# Substitutions in a minibinder against a molybdenum ABC transporter ATP-binding protein

The starting design was a 69-residue, three-helix minibinder against the ATP-binding protein of a molybdenum ABC transporter from Pseudomonadota. All structures and binding effects described here were computed, and none was measured.

Target sequence: MSILVEVALARGDFTLDVSIATENRVIALFGPSGAGKTSILDIVAGLSRAARGRVVIDGAVLQDTASGIFVPPHRRGIGYVFQEGRLFPHLSVRRNLLYGAWLRRRQRQLATLDEVTDLLAIGHLVGRDVKRLSGGEKQRVAIGRALLSAPRMLLLDEPLAALDDARKKETLPYIERLRDAFALPMIYVSHNRAEVERIATEIVHVAKGRIVRPPTK

Starting binder sequence: SKEDEKFKKEVFEDIIKKAQKESGTDIPTLEEVKKAAKEAMQEIGTGISEEEEKELEEFFEKWKKKNNQ

Folding the sequences together gives this model.
């Protein structure tokens, strides 16, 4: 089982109760804003705790409430790419790229800095201030930072949503490149059907904190 | 390595700067610095280990001596 997420959570008026079990390595969570897609990613990353259930990625148990298991975020090996790149403005592009990799310096790298910057076409940016980057360039740097942490899994939360159409078209091929270059479990969150159909092998539809059937034609 | 220590210094300085902004003080408490570190790691989708937190604490004590003149 590549991805197993069977979790429930209640926060205020919002409830989440989802069951995802698949052998597919690359899946998408598709649905409207507020459906709970980010909450699912945060639970997988250990940034939130499920109130009940379990999370198992490639056989590794990350949380199991029945057994009292909770792996803290820094031990999960997850590369998390956010909707807004979340680059540190006082660090250079190079320093942003190496920030996560520095904190995990004892583990073998998935790829070198040069390999990541070549894959993402950002080698010419490494000396720049992050404030001078386009939105698409910021996202490619954020993706590079996630890859340099030597992740076992990638989570991409609306990685193109803040970009205009031109920047989306520019950036989406790089997400396809990383999917093809690395054999990692991957969850891609989006409300854009064309993106999820292009990136993912399986599309999981999410609405109002639940897994729902795809709409009929 | 020397480059690794340079990275660590820059990261820790950025965390202290975050703590200064959040506390509104020139010299934050250790607790405020640890909170800022946890927040910074959460912003990039991870957390901070006990070893990393100890390294930050050691750096902050030296930083504090330099800035408490």
């Amino acid at each position: 089982m590549s991805i197993l997420v069977e979790v429930a959570l209640a926060r205020g008026d919002f409830t989440l109760d989802v069951s995802i079990a698949t052998e597919n390595r690359v899946i998408a969570l598709f649905g409207p804003s507020g459906a709970g897609k980010t909450s699912i990613l945060d639970i997988v990353a250990g940034l939130s705790r499920a109130a009940r259930g379990r999370v198992v990625i490639d056989g590794a148990v990350l949380q199991d409430t029945a057994s009292g298991i909770f792996v803290p975020p820094h031990r999960r090996g997850i590369g998390y790419v956010f909707q807004e790149g979340r680059l540190f403005p006082h660090l250079s592009v190079r320093r942003n790229l190496l920030y996560g990799a520095w904190l995990r310096r004892r583990q073998r790298q998935l790829a070198t800095l040069d390999e990541v910057t070549d894959l993402l076409a950002i080698g010419h940016l490494v000396g720049r201030d992050v404030k001078r980057l386009s939105g698409g360039e910021k996202q490619r740097v954020a993706i590079g930072r996630a890859l340099l942490s030597a992740p076992r899994m990638l989570l991409l939360d609306e990685p193109l949503a803040a970009l205009d159409d031109a920047r989306k078209k520019e950036t989406l091929p790089y997400i396809e490149r990383l999917r093809d270059a690395f054999a990692l479990p991957m969850i891609y969150v989006s409300h854009n059907r064309a993106e999820v159909e292009r990136i993912a092998t399986e599309i999981v539809h999410v609405a109002k904190g639940r897994i729902v059937r795809p709409p009929t034609k | 390595s020397k480059e690794d220590e340079k990275f660590k210094k820059e990261v820790f300085e950025d965390i202290i700067k975050k703590a200064q902004k959040e506390s509104g003080t020139d010299i934050p408490t250790l607790e405020e610095v640890k909170k800022a570190a946890k927040e910074a790691m959460q912003e990039i989708g991870t957390g901070i280990s006990e070893e990393e937190e100890k390294e930050l604490e050691e750096f902050f004590e030296k930083w504090k001596k330099k800035n408490n003149q």

In the binder's first helix, Phe7 lay against target Arg95, Leu98 and Trp102, Glu10 formed a salt bridge with target Arg95, and Val11 met target Tyr99. From the second helix, Met41 also reached target Tyr99, while Ile44 sat among target Phe88, Tyr99 and Arg145. Binder Ser49, in the following loop, rested on target His74, and Glu51 in the third helix paired with target Arg106.

Each step modified the parent, meaning the best design up to that point.

## 1. Ile44Glu/Glu55Gln

Ile44Glu/Glu55Gln was predicted to be harmful and was dropped. No reliable binding pose emerged. Binder Glu55 had lacked a stable partner, so the likelier cause was placing a charge at position 44, where isoleucine had covered the rings of target Phe88 and Tyr99. Neither substitution was tested alone.

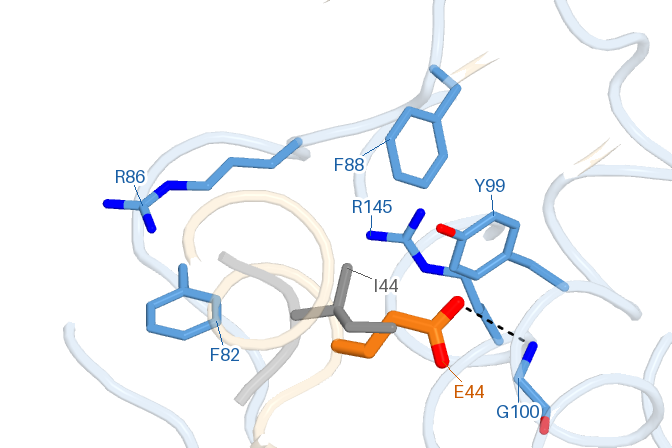
Ile44Glu near target Phe88, Tyr99 and Arg145, with the old side chain gray, the new one orange and target residues blue. In every panel, a dashed line is a polar contact in that particular model; the text goes by what most predictions agree on, which may be fewer bonds.

## 2. Lys17Asn/Gly45Ile

The modelled interaction got weaker with Lys17Asn/Gly45Ile, and the parent stayed. Binder Lys17 had grazed target His90, and loop residue Gly45 had lightly touched target Leu47, Ile78, Tyr80 and Phe82. The variant could not be placed reliably, perhaps because a branched side chain crowded the loop.

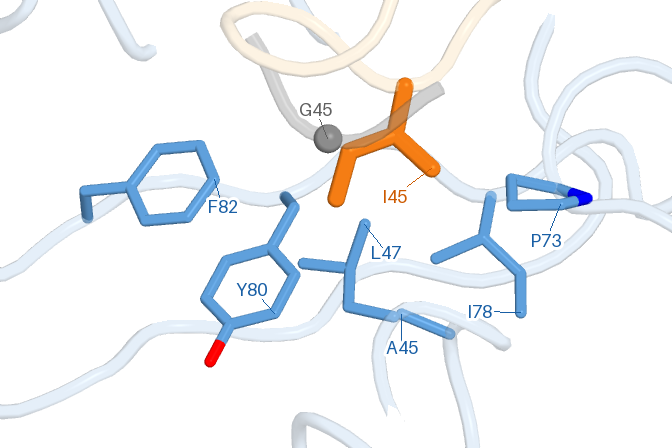
Gly45Ile near target Leu47, Ile78, Tyr80 and Phe82.

## 3. Glu55Asp

Glu55Asp was predicted to be harmless but brought no gain, so it was not kept. Neither acid held a steady contact with the target. Some first-helix contacts rearranged, with no apparent net effect.

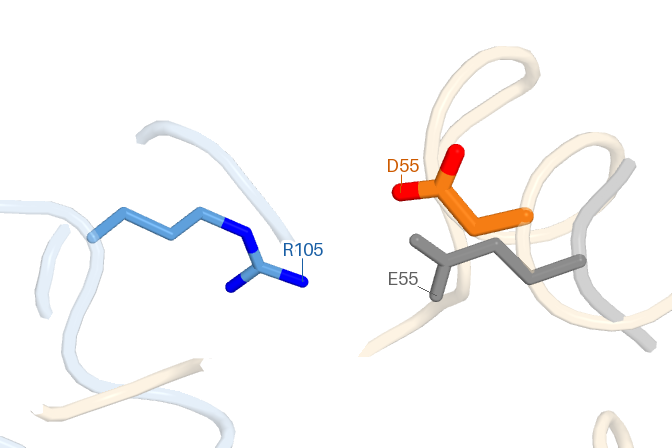
Glu55Asp with target Arg105.

## 4. Glu3Lys

Glu3Lys left the modelled interaction about the same and was not adopted. Binder Glu3 had only brushed target Arg95, and the lysine found no lasting partner, suggesting a position too peripheral for its charge to matter.

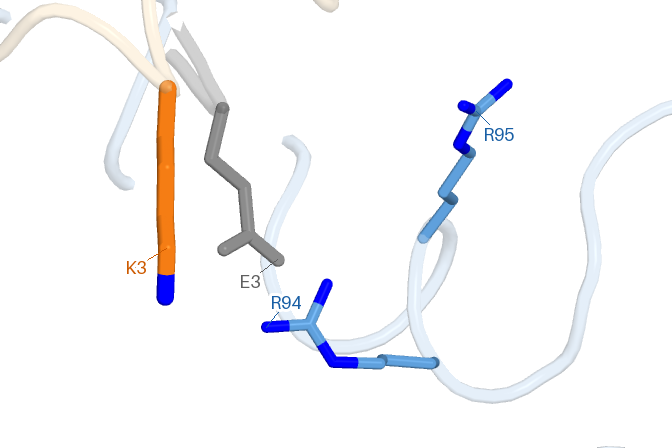
Glu3Lys with target Arg94 and Arg95.

## 5. Asp14Ser

The prediction for Asp14Ser was neutral, and the parent was retained. Binder Asp14 had skimmed target Phe88 and His90. Serine added target Pro89 and Leu91, but all of these contacts were marginal.

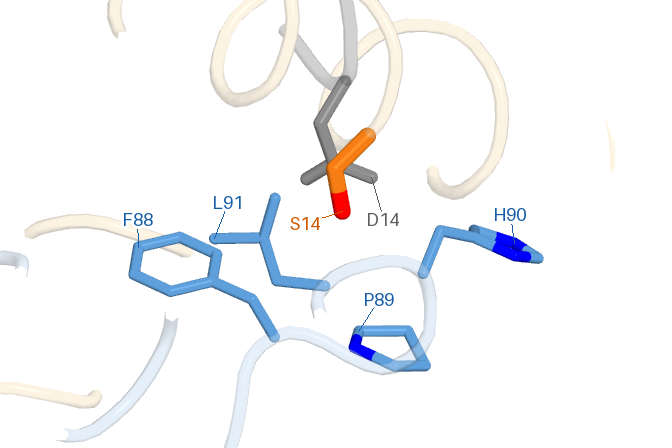
Asp14Ser beside target Phe88, Pro89, His90 and Leu91.

## 6. Phe7Leu

With Phe7Leu the modelled interaction got much stronger, and the variant became the parent. Phenylalanine had spanned target Arg95, Leu98 and Trp102, whereas leucine settled against Leu98 and Ala101. Binder Glu10 and Val11 now also reached target Leu98, and Glu10 gained a salt bridge to target Arg94. Removing the rigid ring probably let the first helix seat better.

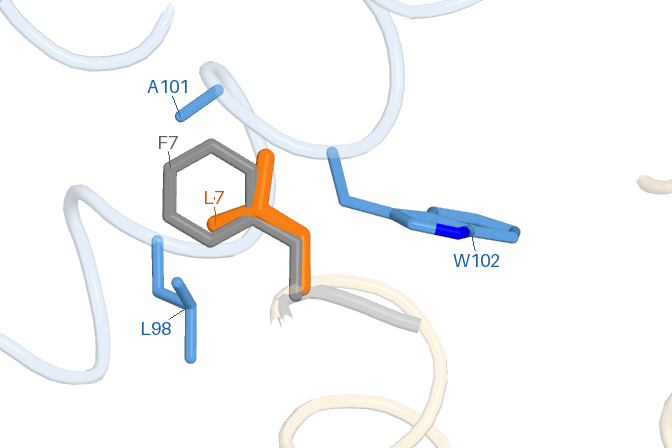
Phe7Leu near target Leu98, Ala101 and Trp102, with the old binder overlaid on the new pose.

## 7. Phe12Glu

Phe12Glu weakened the modelled interaction and was discarded. In the parent, binder Phe12 leaned on target Trp102. Glutamate, a poor match for that largely nonpolar ring system, made no stable contact. Binder Glu10 and Val11 also left target Leu98, suggesting that the disturbance spread along the helix.

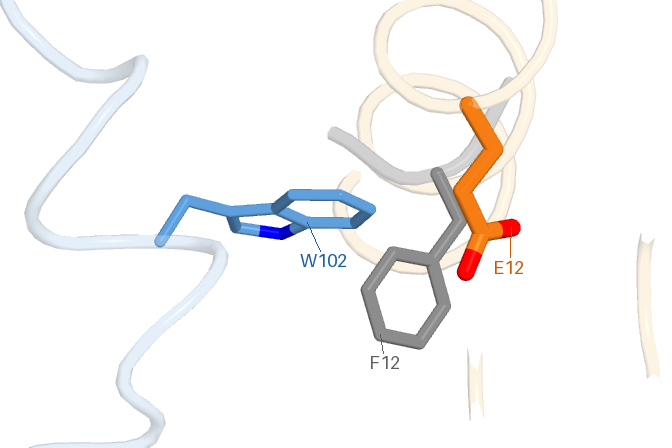
Phe12Glu with target Trp102.

## 8. Phe12Ile/Ile48Leu/Glu52Ile

Phe12Ile/Ile48Leu/Glu52Ile was predicted to make little difference and was not carried forward. Binder Ile12 preserved the contact with target Trp102, and Leu48, like Ile48, only grazed target His74. Binder position 52 gave up a salt bridge to target Arg106 while adding packing against Leu103 and Arg105. Gains and losses may have cancelled.

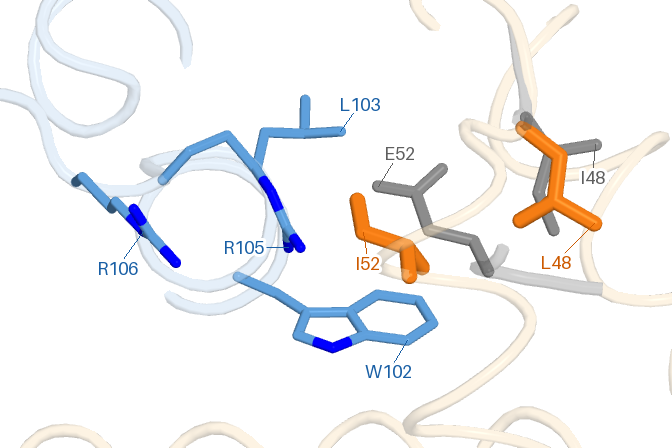
Glu52Ile and Ile48Leu with target Trp102, Leu103, Arg105 and Arg106.

## 9. Glu10Lys

Glu10Lys was predicted to be very harmful, so the glutamate stayed. Binder Glu10 had paired with target Arg94 and lain against Leu98. Lysine lost both contacts and brought its positive charge close to target Arg95. Repulsion from this basic patch was a plausible cause.

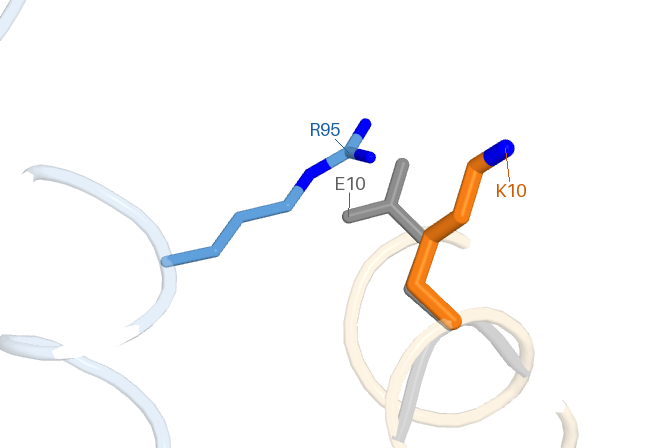
Glu10Lys near target Arg95, with the old binder overlaid on the new pose.

## 10. Leu7Arg/Glu43Phe

Leu7Arg/Glu43Phe was predicted to be helpful, and both substitutions entered the parent. Binder Glu43 had touched target Phe88; phenylalanine spread across Arg86, Leu87 and Phe88, with a backbone hydrogen bond to Arg86. Binder Arg7 kept the contact with target Leu98 and exchanged Ala101 for Trp102, although it approached the like-charged Arg94. Broader packing at position 43 may have outweighed that repulsion, but the two contributions were not separated.

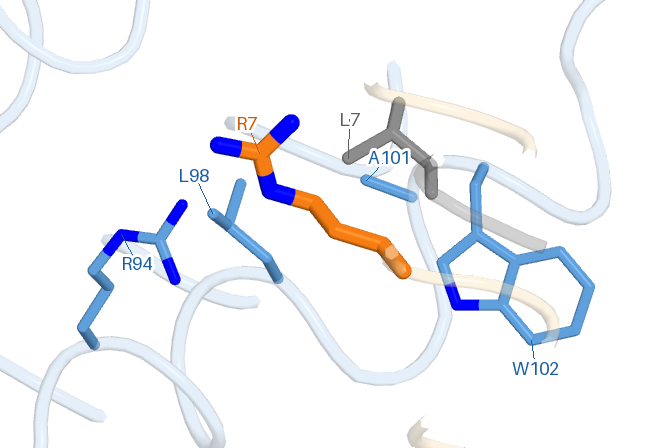
Leu7Arg near target Arg94, Leu98, Ala101 and Trp102.

## 11. Arg7Glu/Gly47His

After Arg7Glu/Gly47His the modelled interaction was much weaker, and the pair was rejected. Binder Glu7 held target Leu98 but not Trp102, while binder His47 pressed against target Pro73 and His74, which glycine had only skimmed. Binder Ala40 lost target Tyr99, yet binder Glu10 recovered its salt bridge to target Arg94. These mixed changes did not explain so large a decline.

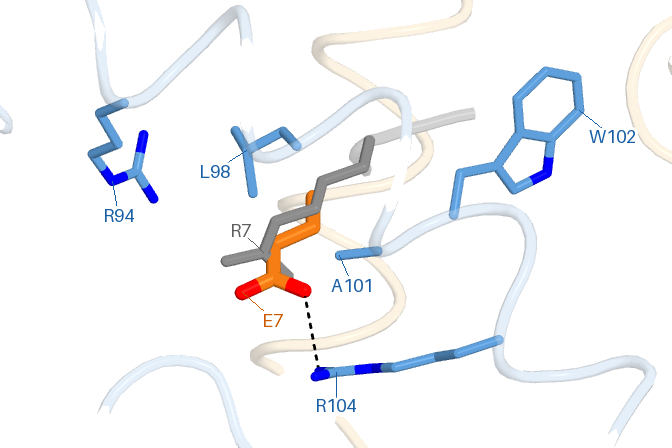
Arg7Glu near target Arg94, Leu98 and Trp102.

## 12. Met41Ala/Ser49Ala

Met41Ala/Ser49Ala was computed to be strongly harmful, leaving the parent in place. Binder Ala49 still met target His74, but binder Ala41 lost methionine's contacts with target Tyr99 and Leu103. Binder Asp14 also lost hydrogen bonds to target His90 and Tyr99. The lost packing may have mattered in this parent, though removal of the serine hydroxyl could also have contributed.

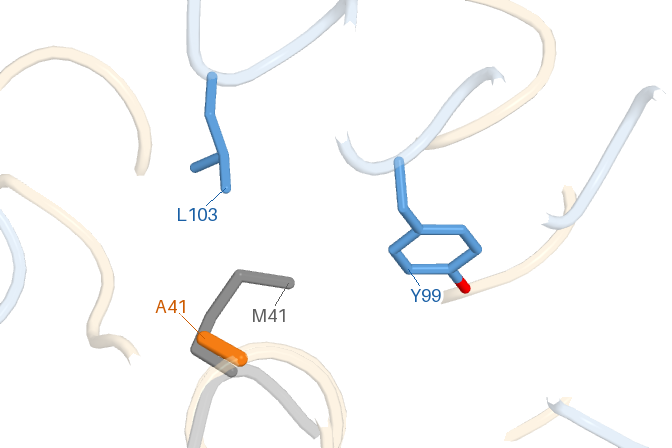
Met41Ala with target Tyr99 and Leu103.

## 13. Phe12Leu/Ile15Thr/Ser49Thr

Phe12Leu/Ile15Thr/Ser49Thr made the modelled interaction much weaker and was set aside. Binder position 12 lost target Trp102, position 15 lost its light touch on target Tyr99, and Thr49 remained on target His74. The hydrogen bonds from binder Asp14 again disappeared. Thinner nonpolar cover from the first helix was one possible cause, but no single substitution could be blamed.

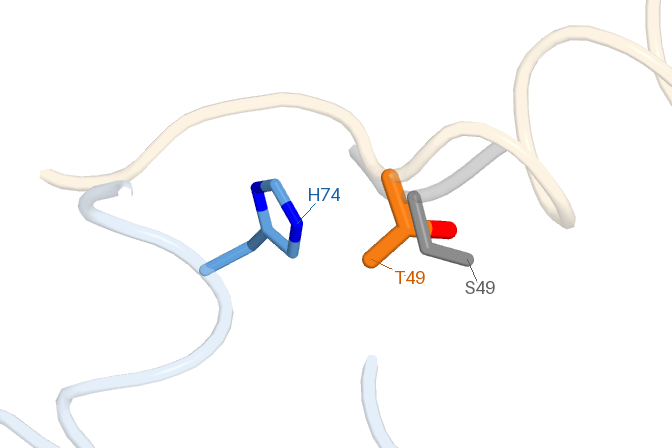
Ser49Thr beside target His74.

## 14. Phe43Tyr/Gly47Ser

The modelled interaction got stronger with Phe43Tyr/Gly47Ser, which became the parent. Where glycine had made only glancing contact, binder Ser47 lay against target Pro73, hydrogen-bonded to His74 and its backbone, and made a backbone hydrogen bond to target Arg104. Binder Tyr43 kept target Arg86 and Phe88 but lost Leu87. The contacts pointed toward the serine, although its effect was not isolated.

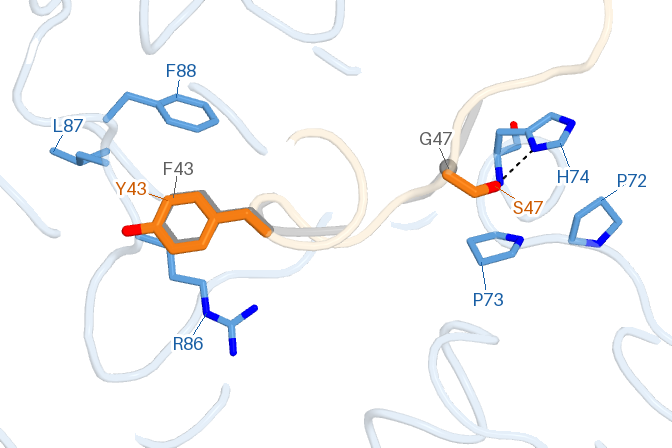
Phe43Tyr and Gly47Ser with target Pro73, His74, Arg86 and Phe88.

## 15. Met41Ala/Tyr43Phe/Glu52Asn

Met41Ala/Tyr43Phe/Glu52Asn was predicted to be helpful, and all three were kept. Binder Ala41 replaced methionine's packing against target Tyr99 and Leu103 with a backbone hydrogen bond to Tyr99, while binder Phe43 retained tyrosine's contacts. Binder position 52 left target Leu103 and a salt bridge with Arg104 to rest on Trp102. Met41Ala had also been part of the unfavorable pair in step 12, so either its effect depended on context or its companions drove the outcomes.

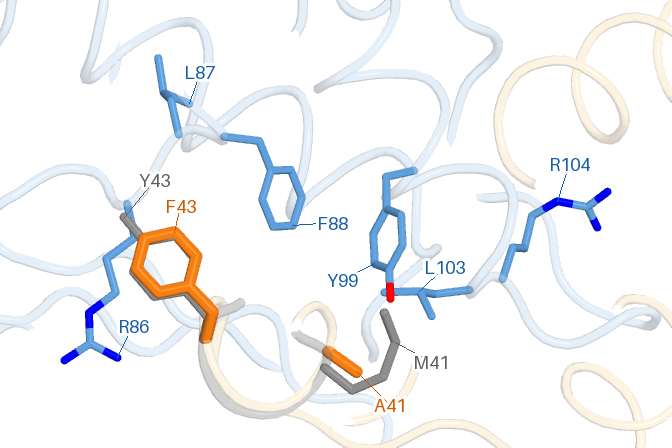
Tyr43Phe and Met41Ala with target Arg86, Phe88, Tyr99 and Leu103.

## 16. Gly45Ile

On its own, Gly45Ile was predicted to be very harmful and was dropped. Binder Gly45 had lightly touched target Leu47 and Phe82, and isoleucine left no dependable pose, as in step 2. The loop probably needed glycine's small size or its backbone freedom.

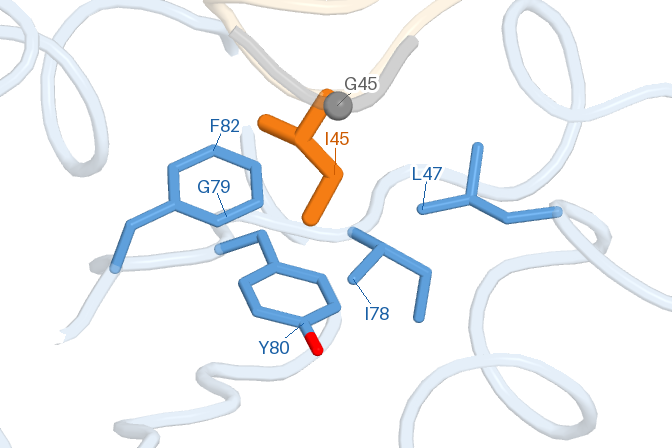
Gly45Ile near target Leu47, Tyr80 and Phe82.

## The final design and what the target favors

The best design came from step 15 and was predicted to bind much better than the start. Its net substitutions were Phe7Arg/Met41Ala/Glu43Phe/Gly47Ser/Glu52Asn.

Final binder sequence: SKEDEKRKKEVFEDIIKKAQKESGTDIPTLEEVKKAAKEAAQFIGTSISEENEKELEEFFEKWKKKNNQ

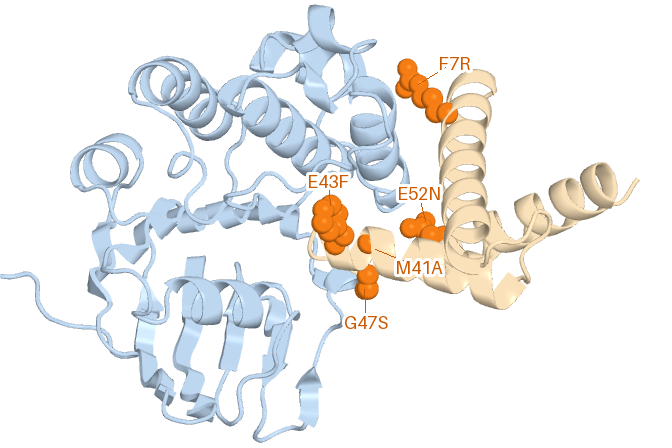
The whole final complex, with the target pale blue, the binder pale orange and side chains that differ from the start as orange spheres.

The predictions favored nonpolar cover over target Leu98, Tyr99 and Trp102, supplied by binder Val11, Phe12 and Ile15. Binder position 7 did better with leucine than with phenylalanine, and arginine was accommodated alongside Phe43. Target Arg94 and Arg95 favored an acid at binder position 10.

Around target Phe88, the preferred designs had an aromatic ring at binder position 43 and a hydrophobic Ile44. In the binder loop they had glycine at 45, a small hydrogen-bonding serine at 47 facing target His74, and the original Ser49. Binder positions 3, 14 and 55 each tolerated a single substitution in the starting design.

The clearest things to avoid, according to the predictions, were a positive charge at binder position 10, an acid at 12 and a bulky branched residue at 45. Glutamate at 7 or 44, histidine at 47, leucine at 12, threonine at 15 and replacements of Ser49 were also suspect, but were seen only in combination with other substitutions.